Target, glycine cleavage system H protein from Nitrospirota: MFPDTFLYTKDHEWVNVDDGGGCIVGVSQFAQESLGDIVYVEFPAVGAKVHRGDEIGELESTKATSPIYSPVNGTILRINDQLIARPDLVNNDPYGEGWIVSIMLETQEELDQLMDAKAYEAFVRGEGDD

Starting nanobody, numbered sequentially along the chain: QVQLQESGGGLVAAGGSLRLSCAASGNIFDILLMGWYRQAPGKERELVASILSDGLTNYADSVKGRFTISRDNAKNTVYLAMASLKPEDTAVYYCAAISSSSNSYSPNPTLTFDYWGQGTQVTVSS

The predicted pose of the binder on its target:
């Protein structure tokens, strides 16, 4: 479902923060199910400065194209090079090997604007009730 | 390859100060992030402080206000000024770095560093 230790955005990105202010970013189970089979990932430049809400990349599926938005202000540290050859990892392991970028946070306080897993589950239930 | 060499560790009384240095050499052009980790006996290694190439810093809560990380890009050297030292700060301190040209295929995508120094011992006596 939704890992209890991650934080989430309304645009369905997840954030896993380590003790050192680095964070890993991907898309949720809900997002990858909604998009269908991912066939291409567009990445930001490593070293780029980003602000919360900036479009930092793109997921292309067989059905649609969806921007990836930065959940935080920071600097891009890494991209997941595996997704060049294996974009299906976004579908098959969205919270693990399907991670997309890592970001060095500008400040820890900006995490307070993100949803915890309980809040995100309620958000998705209200949005995705069909 | 990047080589990292720490120096400046030693024995110090509680309340005292030390300054660690970490010199980077080798293929250093794309180092984005440098930092300090520490490992006390029987404990896991923890990040102490880090500094981006543009000067942005991050600190563990346990050291905020007591430790200062700084960087001399011309010398490719990072410093950790440690003040108001406590016995709990006793550990081996490791310098570490992330390069923008390194690939990562980590199955656990938490923040990991590409290069590590050999470590320098800091011992704070009570």
């Amino acid at each position: 479902m939704f890992p209890d230790t991650f934080l989430y955005t309304k645009d369905h990105e997840w954030v896993n923060v380590d003790d050192g202010g680095g964070c890993i970013v991907g898309v949720s189970q809900f997002a990858q199910e909604s998009l269908g089979d991912i066939v291409y990932v567009e990445f930001p430049a490593v070293g780029a400065k980003v602000h919360r809400g900036d479009e930092i990349g793109e997921l292309e599926s067989t059905k649609a194209t969806s921007p990836i938005y930065s959940p935080v202000n920071g600097t891009i540290l890494r991209i997941n090079d595996q997704l060049i050859a294996r974009p299906d990892l976004v579908n098959n392991d969205p919270y693990g090997e399907g991670w997309i970028v890592s970001i060095m946070l500008e400040t820890q306080e900006e995490l307070d604007q993100l949803m915890d897993a309980k809040a995100y589950e309620a958000f998705v239930r209200g949005e995705g009730d069909d | 390859q990047v080589q990292l060499q720490e120096s400046g560790g030693g024995l110090v009384a509680a309340g005292g100060s030390l300054r660690l240095s970490c010199a980077a050499s080798g293929n250093i052009f794309d180092i984005l992030l440098m930092g300090w980790y520490r490992q006390a006996p029987g404990k896991e290694r923890e990040l102490v402080a880090s500094i981006l190439s543009d000067g942005l810093t991050n600190y563990a809560d346990s050291v905020k206000g007591r430790f200062t990380i700084s960087r001399d890009n011309a010398k490719n050297t990072v410093y950790l000024a440690m003040a108001s030292l406590k016995p709990e700060d006793t550990a081996v301190y490791y310098c570490a770095a992330i390069s923008s040209s390194s690939n990562s295929y980590s199955p656990n995508p938490t923040l990991t560093f590409d290069y590590w120094g050999q470590g320098t011992q800091v011992t704070v006596s009570s």

All structures and effects on binding are computed, not measured by experiment.

Q: Is it true that I98D/P107K/L111G would leave predicted binding unaffected?

A: No, it would drop sharply. In the starting nanobody's CDR3, I98 grazes target R78 and P107 grazes target G96 and E97. L111 rests against target G22 and hydrogen-bonds through its backbone to D18. The variant cannot be placed reliably on the target. Glycine removes a packing side chain and loosens the loop, but any of the three mutations could be responsible.

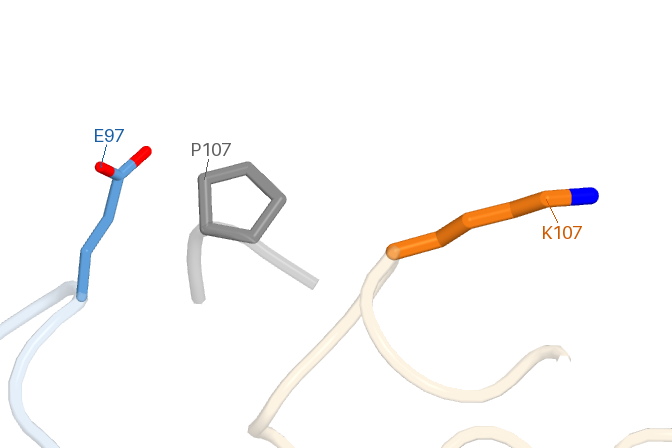
P107K near target E97, overlaid on the earlier pose, with the old side chain gray, the new one orange and target residues blue. Throughout, dashed lines are the polar contacts of just the one model drawn; a bond that most other predictions lack is treated as absent in the text.

Q: Is predicted binding enhanced by the L52T/I98V/S104V variant?

A: No, it is greatly diminished. L52 in CDR2 lies against target T75 and M104, while I98 and S104 in CDR3 meet target R78. No convincing complex emerges. Threonine may be too short and polar to replace the leucine, though its effect is not isolated.

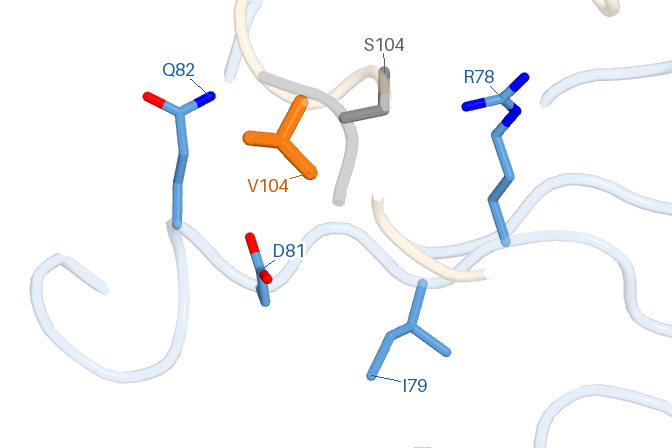
S104V with target R78, I79, D81 and Q82.

Q: Is L52D/L56D/T112I predicted to be a stronger binder, a weaker binder or no change?

A: A much weaker binder, with no dependable pose. The two CDR2 leucines cover target T75, M104 and E106, and the backbone of T112 in CDR3 bonds to target R78. Aspartates would bring negative charge against a methionine and a glutamate, which is plausibly costly.

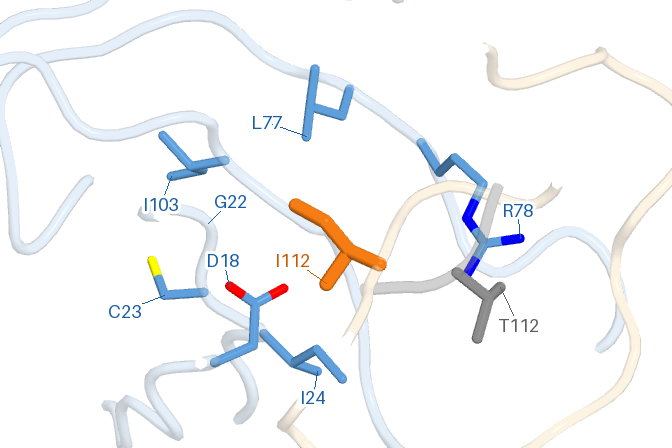
T112I with target residues including I24, L77 and R78.

Q: What is the predicted verdict on S50I/L56Y/Y105M: tighter, looser or the same?

A: Far looser. In CDR2, S50 brushes target G20 and M104, and L56 leans on target E106. Y105 in CDR3 sits against target Q82. The variant finds no settled position, perhaps because two larger side chains crowd CDR2 or because CDR3 loses an aromatic ring.

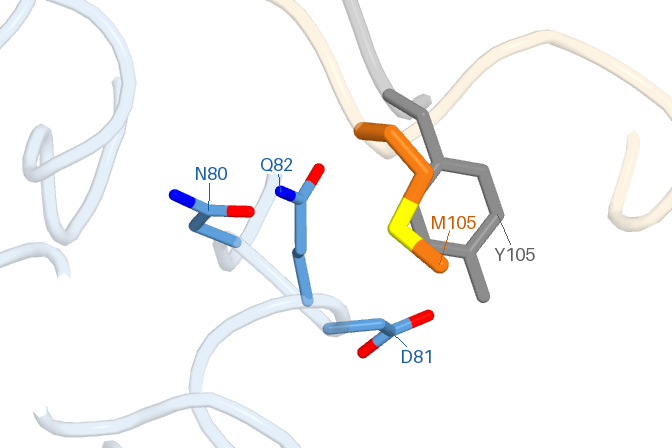
Y105M with target N80, D81 and Q82.

Q: Is S102V/P107R/N108R a predicted gain in affinity?

A: Yes, it improves. In CDR3, P107 only skims target G96 and E97, whereas R107 packs against E97 and forms a salt bridge with it. Position 102 goes from a faint contact with target R78 to a backbone hydrogen bond, and position 108, previously without a steady partner, now grazes target W99.

Elsewhere, binder N103 gains contact with target D81. Binder N58 settles against target M104 and moves its hydrogen bond from the backbone of target G20 to that of L105. The new charge pair is an attractive explanation, but the mutations are not tested separately. This variant becomes the current lead, and all three carry forward.

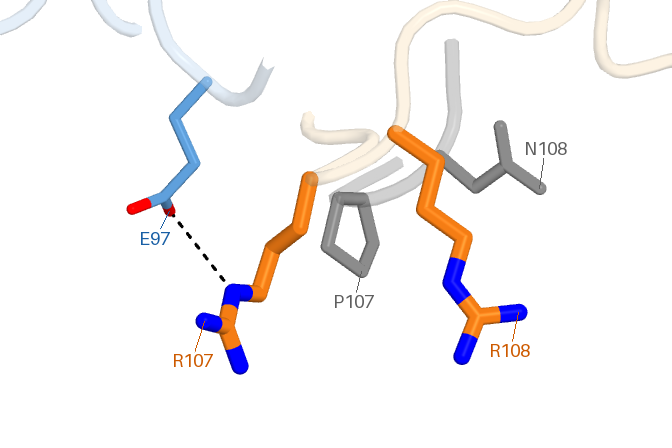
P107R and N108R with target E97.

Q: Would L33F/L56A/Y59F leave predicted binding as it is?

A: No, it would fall far below that of the current lead. L33 in CDR1 nestles against target L77 and M104. In CDR2, L56 contacts target E106 and Y59 lightly meets target D19. The variant has no trustworthy pose. Phenylalanine may overfill the space at 33, and alanine gives up most of the side chain at 56.

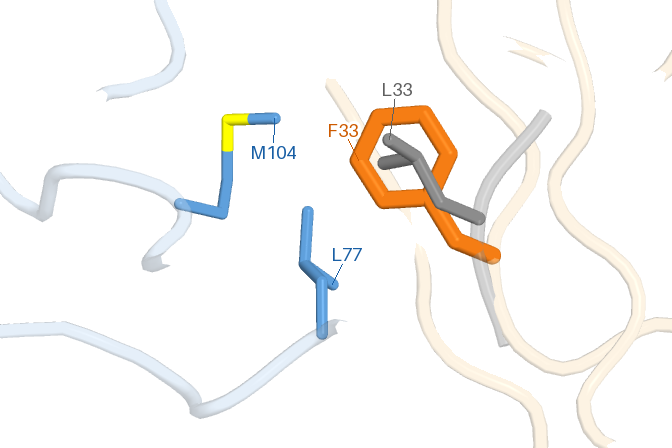
L33F with target L77 and M104.

Q: Does L33H enhance predicted binding?

A: No, it diminishes it severely. This single mutation replaces the leucine facing target L77 and M104 with a flat, polar ring, and no reliable complex remains. These hydrophobic neighbors probably offer little to satisfy histidine's nitrogens.

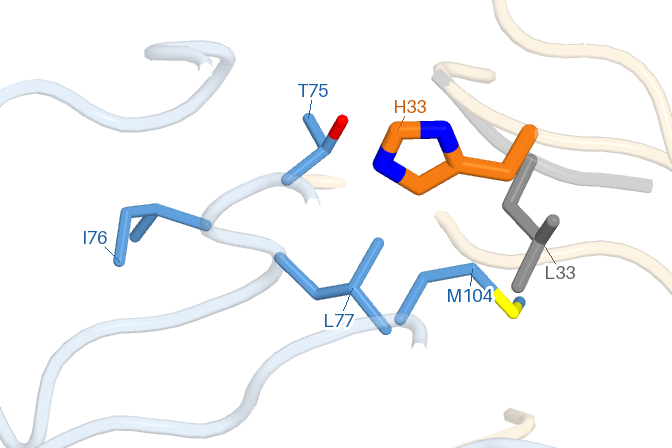
L33H with target T75, I76, L77 and M104.

Q: Where do the predictions put L32V/P109A/D114R: stronger, weaker or unchanged?

A: Much weaker, with the pose left uncertain. L32 in CDR1 contacts target G47 and L77. In CDR3, P109 lies against target W14 and G96 with a backbone bond to N16, and D114 forms a salt bridge with target R78. The variant trims two packing residues and sets arginine opposite arginine, any of which could hurt.

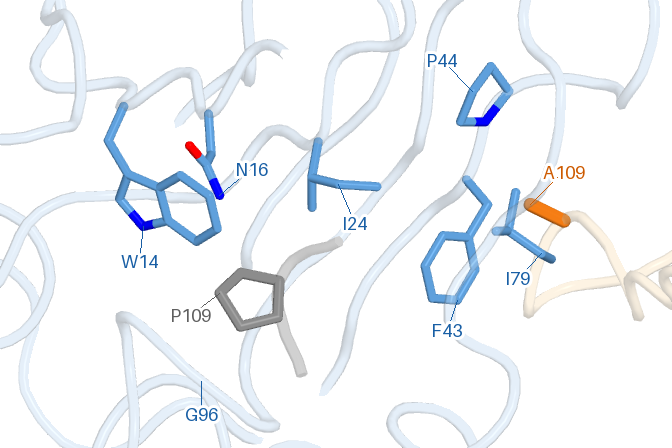
P109A, overlaid on the earlier pose, with target residues including W14, N16 and G96.

Q: Is modelled binding with L33T tighter, looser or the same?

A: Far looser. The packing of binder L33 against target L77 and M104 gives way to no credible pose. Threonine is shorter and carries a hydroxyl. Taken with the histidine and phenylalanine variants, this suggests that the site needs both leucine's shape and its nonpolar character.

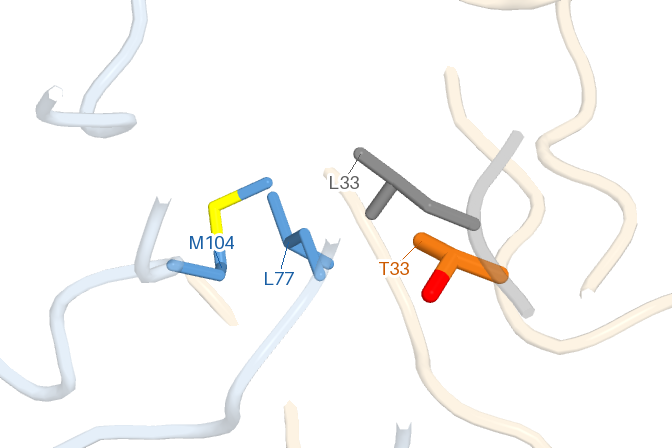
L33T with target L77 and M104.

Q: Is L56Y/N58M/P109Y expected to raise affinity?

A: No, it is expected to reduce it greatly. In the current lead, L56 meets target E106, N58 bonds to the backbone of target L105, and P109 fits against target W14 and G96. The variant does not dock convincingly. Methionine cannot reproduce asparagine's hydrogen bond, and either tyrosine may be too bulky.

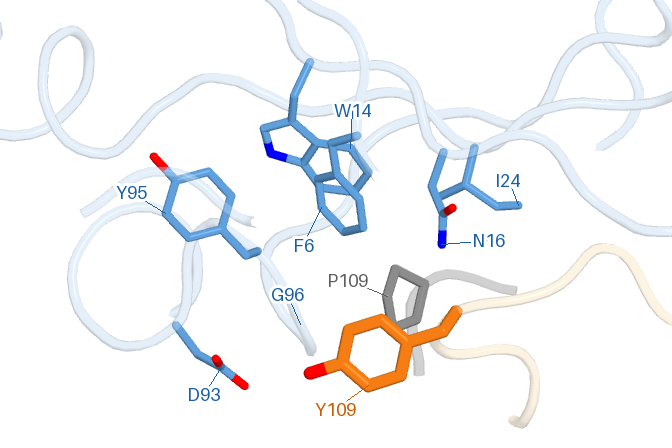
P109Y with target residues including F6, W14, Y95 and G96.

Q: Is it true that predicted binding is indifferent to L111H?

A: No, it drops steeply. In the current lead, this CDR3 leucine rests against target L77, and with histidine no dependable complex is found. As at binder position 33, a nonpolar side chain seems the better partner for L77, a reading that also fits the earlier variant containing L111G.

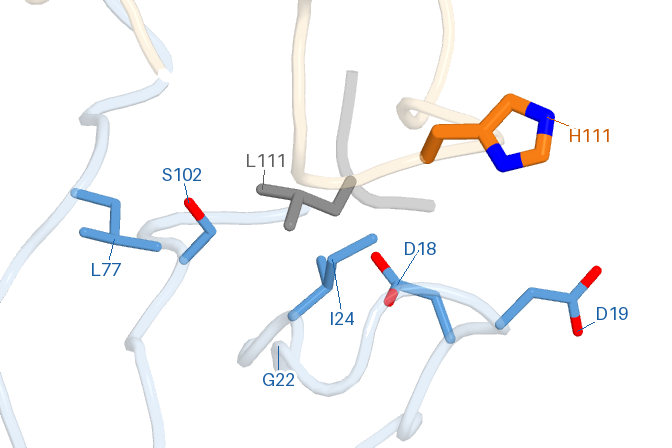
L111H with target residues including D18, I24 and L77.

Q: Is modelled binding enhanced by L52F/N58P/Y59V?

A: No, it is much diminished, and the pose is unresolved. All three sit in CDR2, where L52 covers target T75 and M104, N58 contacts target M104 and L105, and Y59 brushes target D19. Proline removes the hydrogen-bonding amide and could distort the strand, while phenylalanine adds bulk. Their effects cannot be separated.

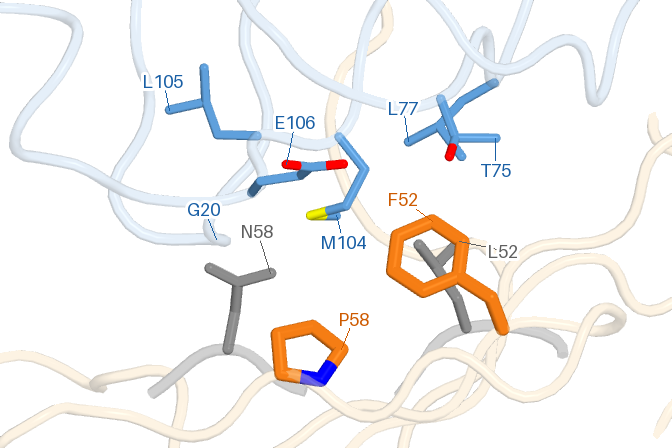
L52F and N58P with target residues including T75, M104 and L105.

Q: Does L52K count as a stronger, weaker or unchanged binder in the predictions?

A: A far weaker one. The leucine's contacts with target T75 and M104 are replaced by no reliable arrangement. Lysine would put a positive charge on a largely nonpolar patch near target K49, which probably outweighs any packing its long chain offers.

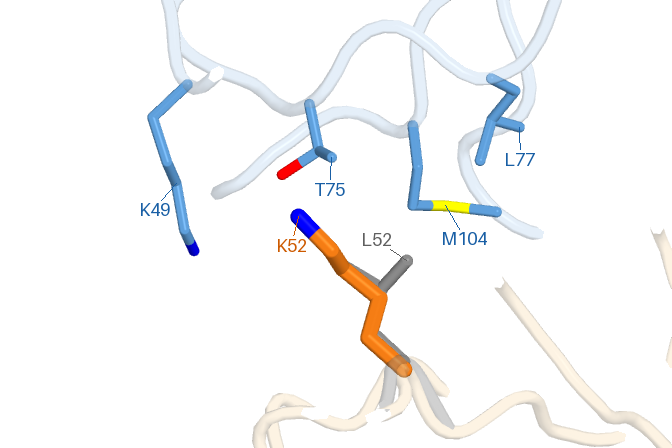
L52K, overlaid on the earlier pose, with target K49, T75, L77 and M104.

Q: What is the computed verdict on P109S: tighter, looser or the same?

A: Looser, though a pose survives. Binder P109 packs against target W14 and G96 and bonds through its backbone to N16, whereas serine merely grazes target I24. Binder N58 also loses its bond to target L105, and binder S104 its contact with target W99. Proline likely supplies both a compact nonpolar surface and rigidity for CDR3.

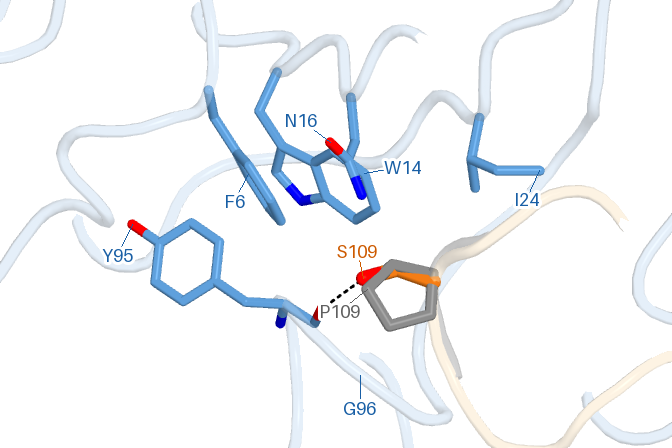
P109S with target F6, W14, N16, I24, Y95 and G96.

Q: Is L52V predicted to be a gain-of-affinity mutation?

A: No, it lowers predicted affinity. Valine keeps the contact with target T75 but loses the one with M104. The loss is milder than with lysine, suggesting that nonpolar character preserves the pose while leucine's extra length provides the reach to M104.

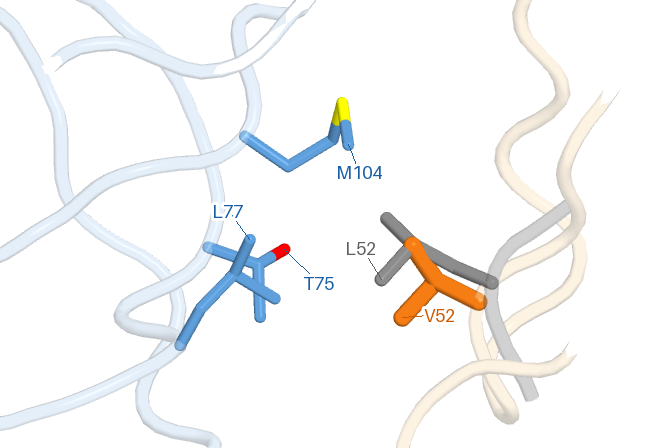
L52V with target T75, L77 and M104.

Q: Would S99D leave predicted binding unaffected?

A: No, it would rise. S99 in CDR3 has no steady partner, and aspartate makes only a marginal contact with target R78. Binder I98 now packs against R78, and binder S106 against target W99. No new salt bridge appears, so the benefit may come from a subtly repositioned loop or longer-range attraction to R78. S99D is carried into the current lead.

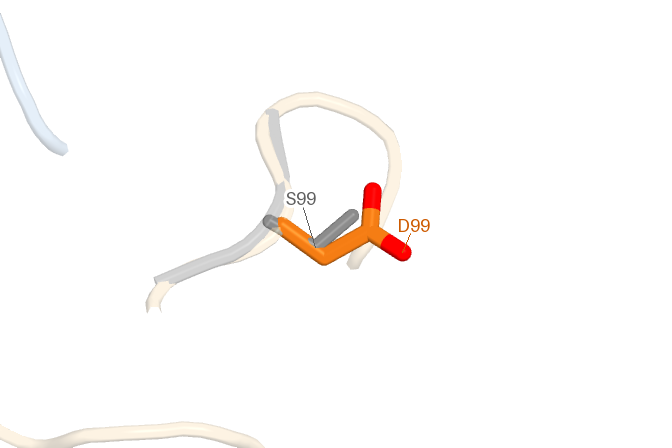
S99D, with no target residue close enough to be drawn.

Q: Is predicted binding enhanced by S50T/T112E/F113Y?

A: Yes, it is enhanced. In CDR3, position 112 goes from grazing target R78 to a backbone hydrogen bond with it, and position 113 gains a light contact with the same arginine. T50 in CDR2 brushes target G20 and M104 just as serine does.

Framework L47 gains packing against target D19, and a like-charge encounter between binder E46 and D19 disappears. Binder N58 shifts from target M104 to G20, and binder L52 loses T75 but keeps M104. Better engagement of R78 and less repulsion may explain the gain, though no single mutation can be credited. All three are kept.

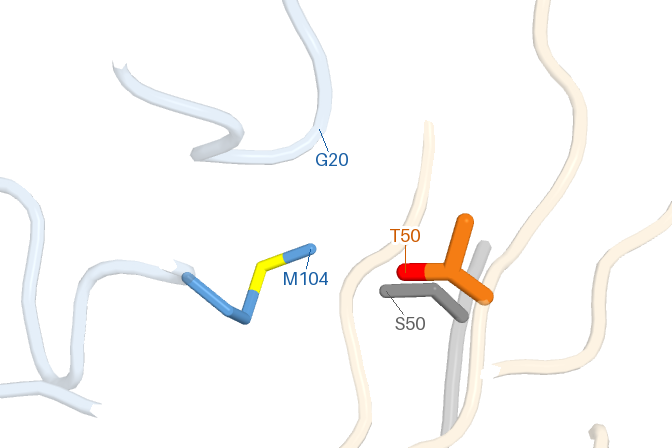
S50T with target G20 and M104.

The best design overall is S50T/S99D/S102V/P107R/N108R/T112E/F113Y, with a confidently modelled interface and predicted binding far better than at the start.

Its sequence: QVQLQESGGGLVAAGGSLRLSCAASGNIFDILLMGWYRQAPGKERELVATILSDGLTNYADSVKGRFTISRDNAKNTVYLAMASLKPEDTAVYYCAAIDSSVNSYSRRPTLEYDYWGQGTQVTVSS

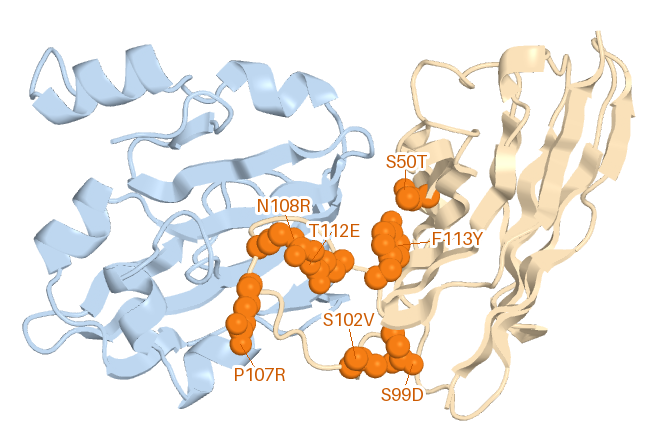
The whole final complex, with the target pale blue, the binder pale orange and the mutated side chains as orange spheres.

Q: What do the predictions favor in a binder for this target?

A: They favor leucines over the hydrophobic patch at target L77 and M104, supplied by binder positions 32, 33, 52 and 111. Single mutations support the last three. They also favor proline at 109, set against target F6, W14, Y95 and G96.

Around this core, the best design pairs binder D54 with target K49, binder R107 with target E97, and binder D114 with target R78. R78 also receives packing from binder I98 and a backbone bond from E112, and an aspartate at binder position 99 helps. Binder residues 103 to 106 add packing and backbone bonds across target D81, Q82 and W99.

The predictions disfavor polar or charged replacements for the central leucines, shortening L52 and giving up P109. The gains come from variants that leave these anchors intact and alter positions with little or no previous contact.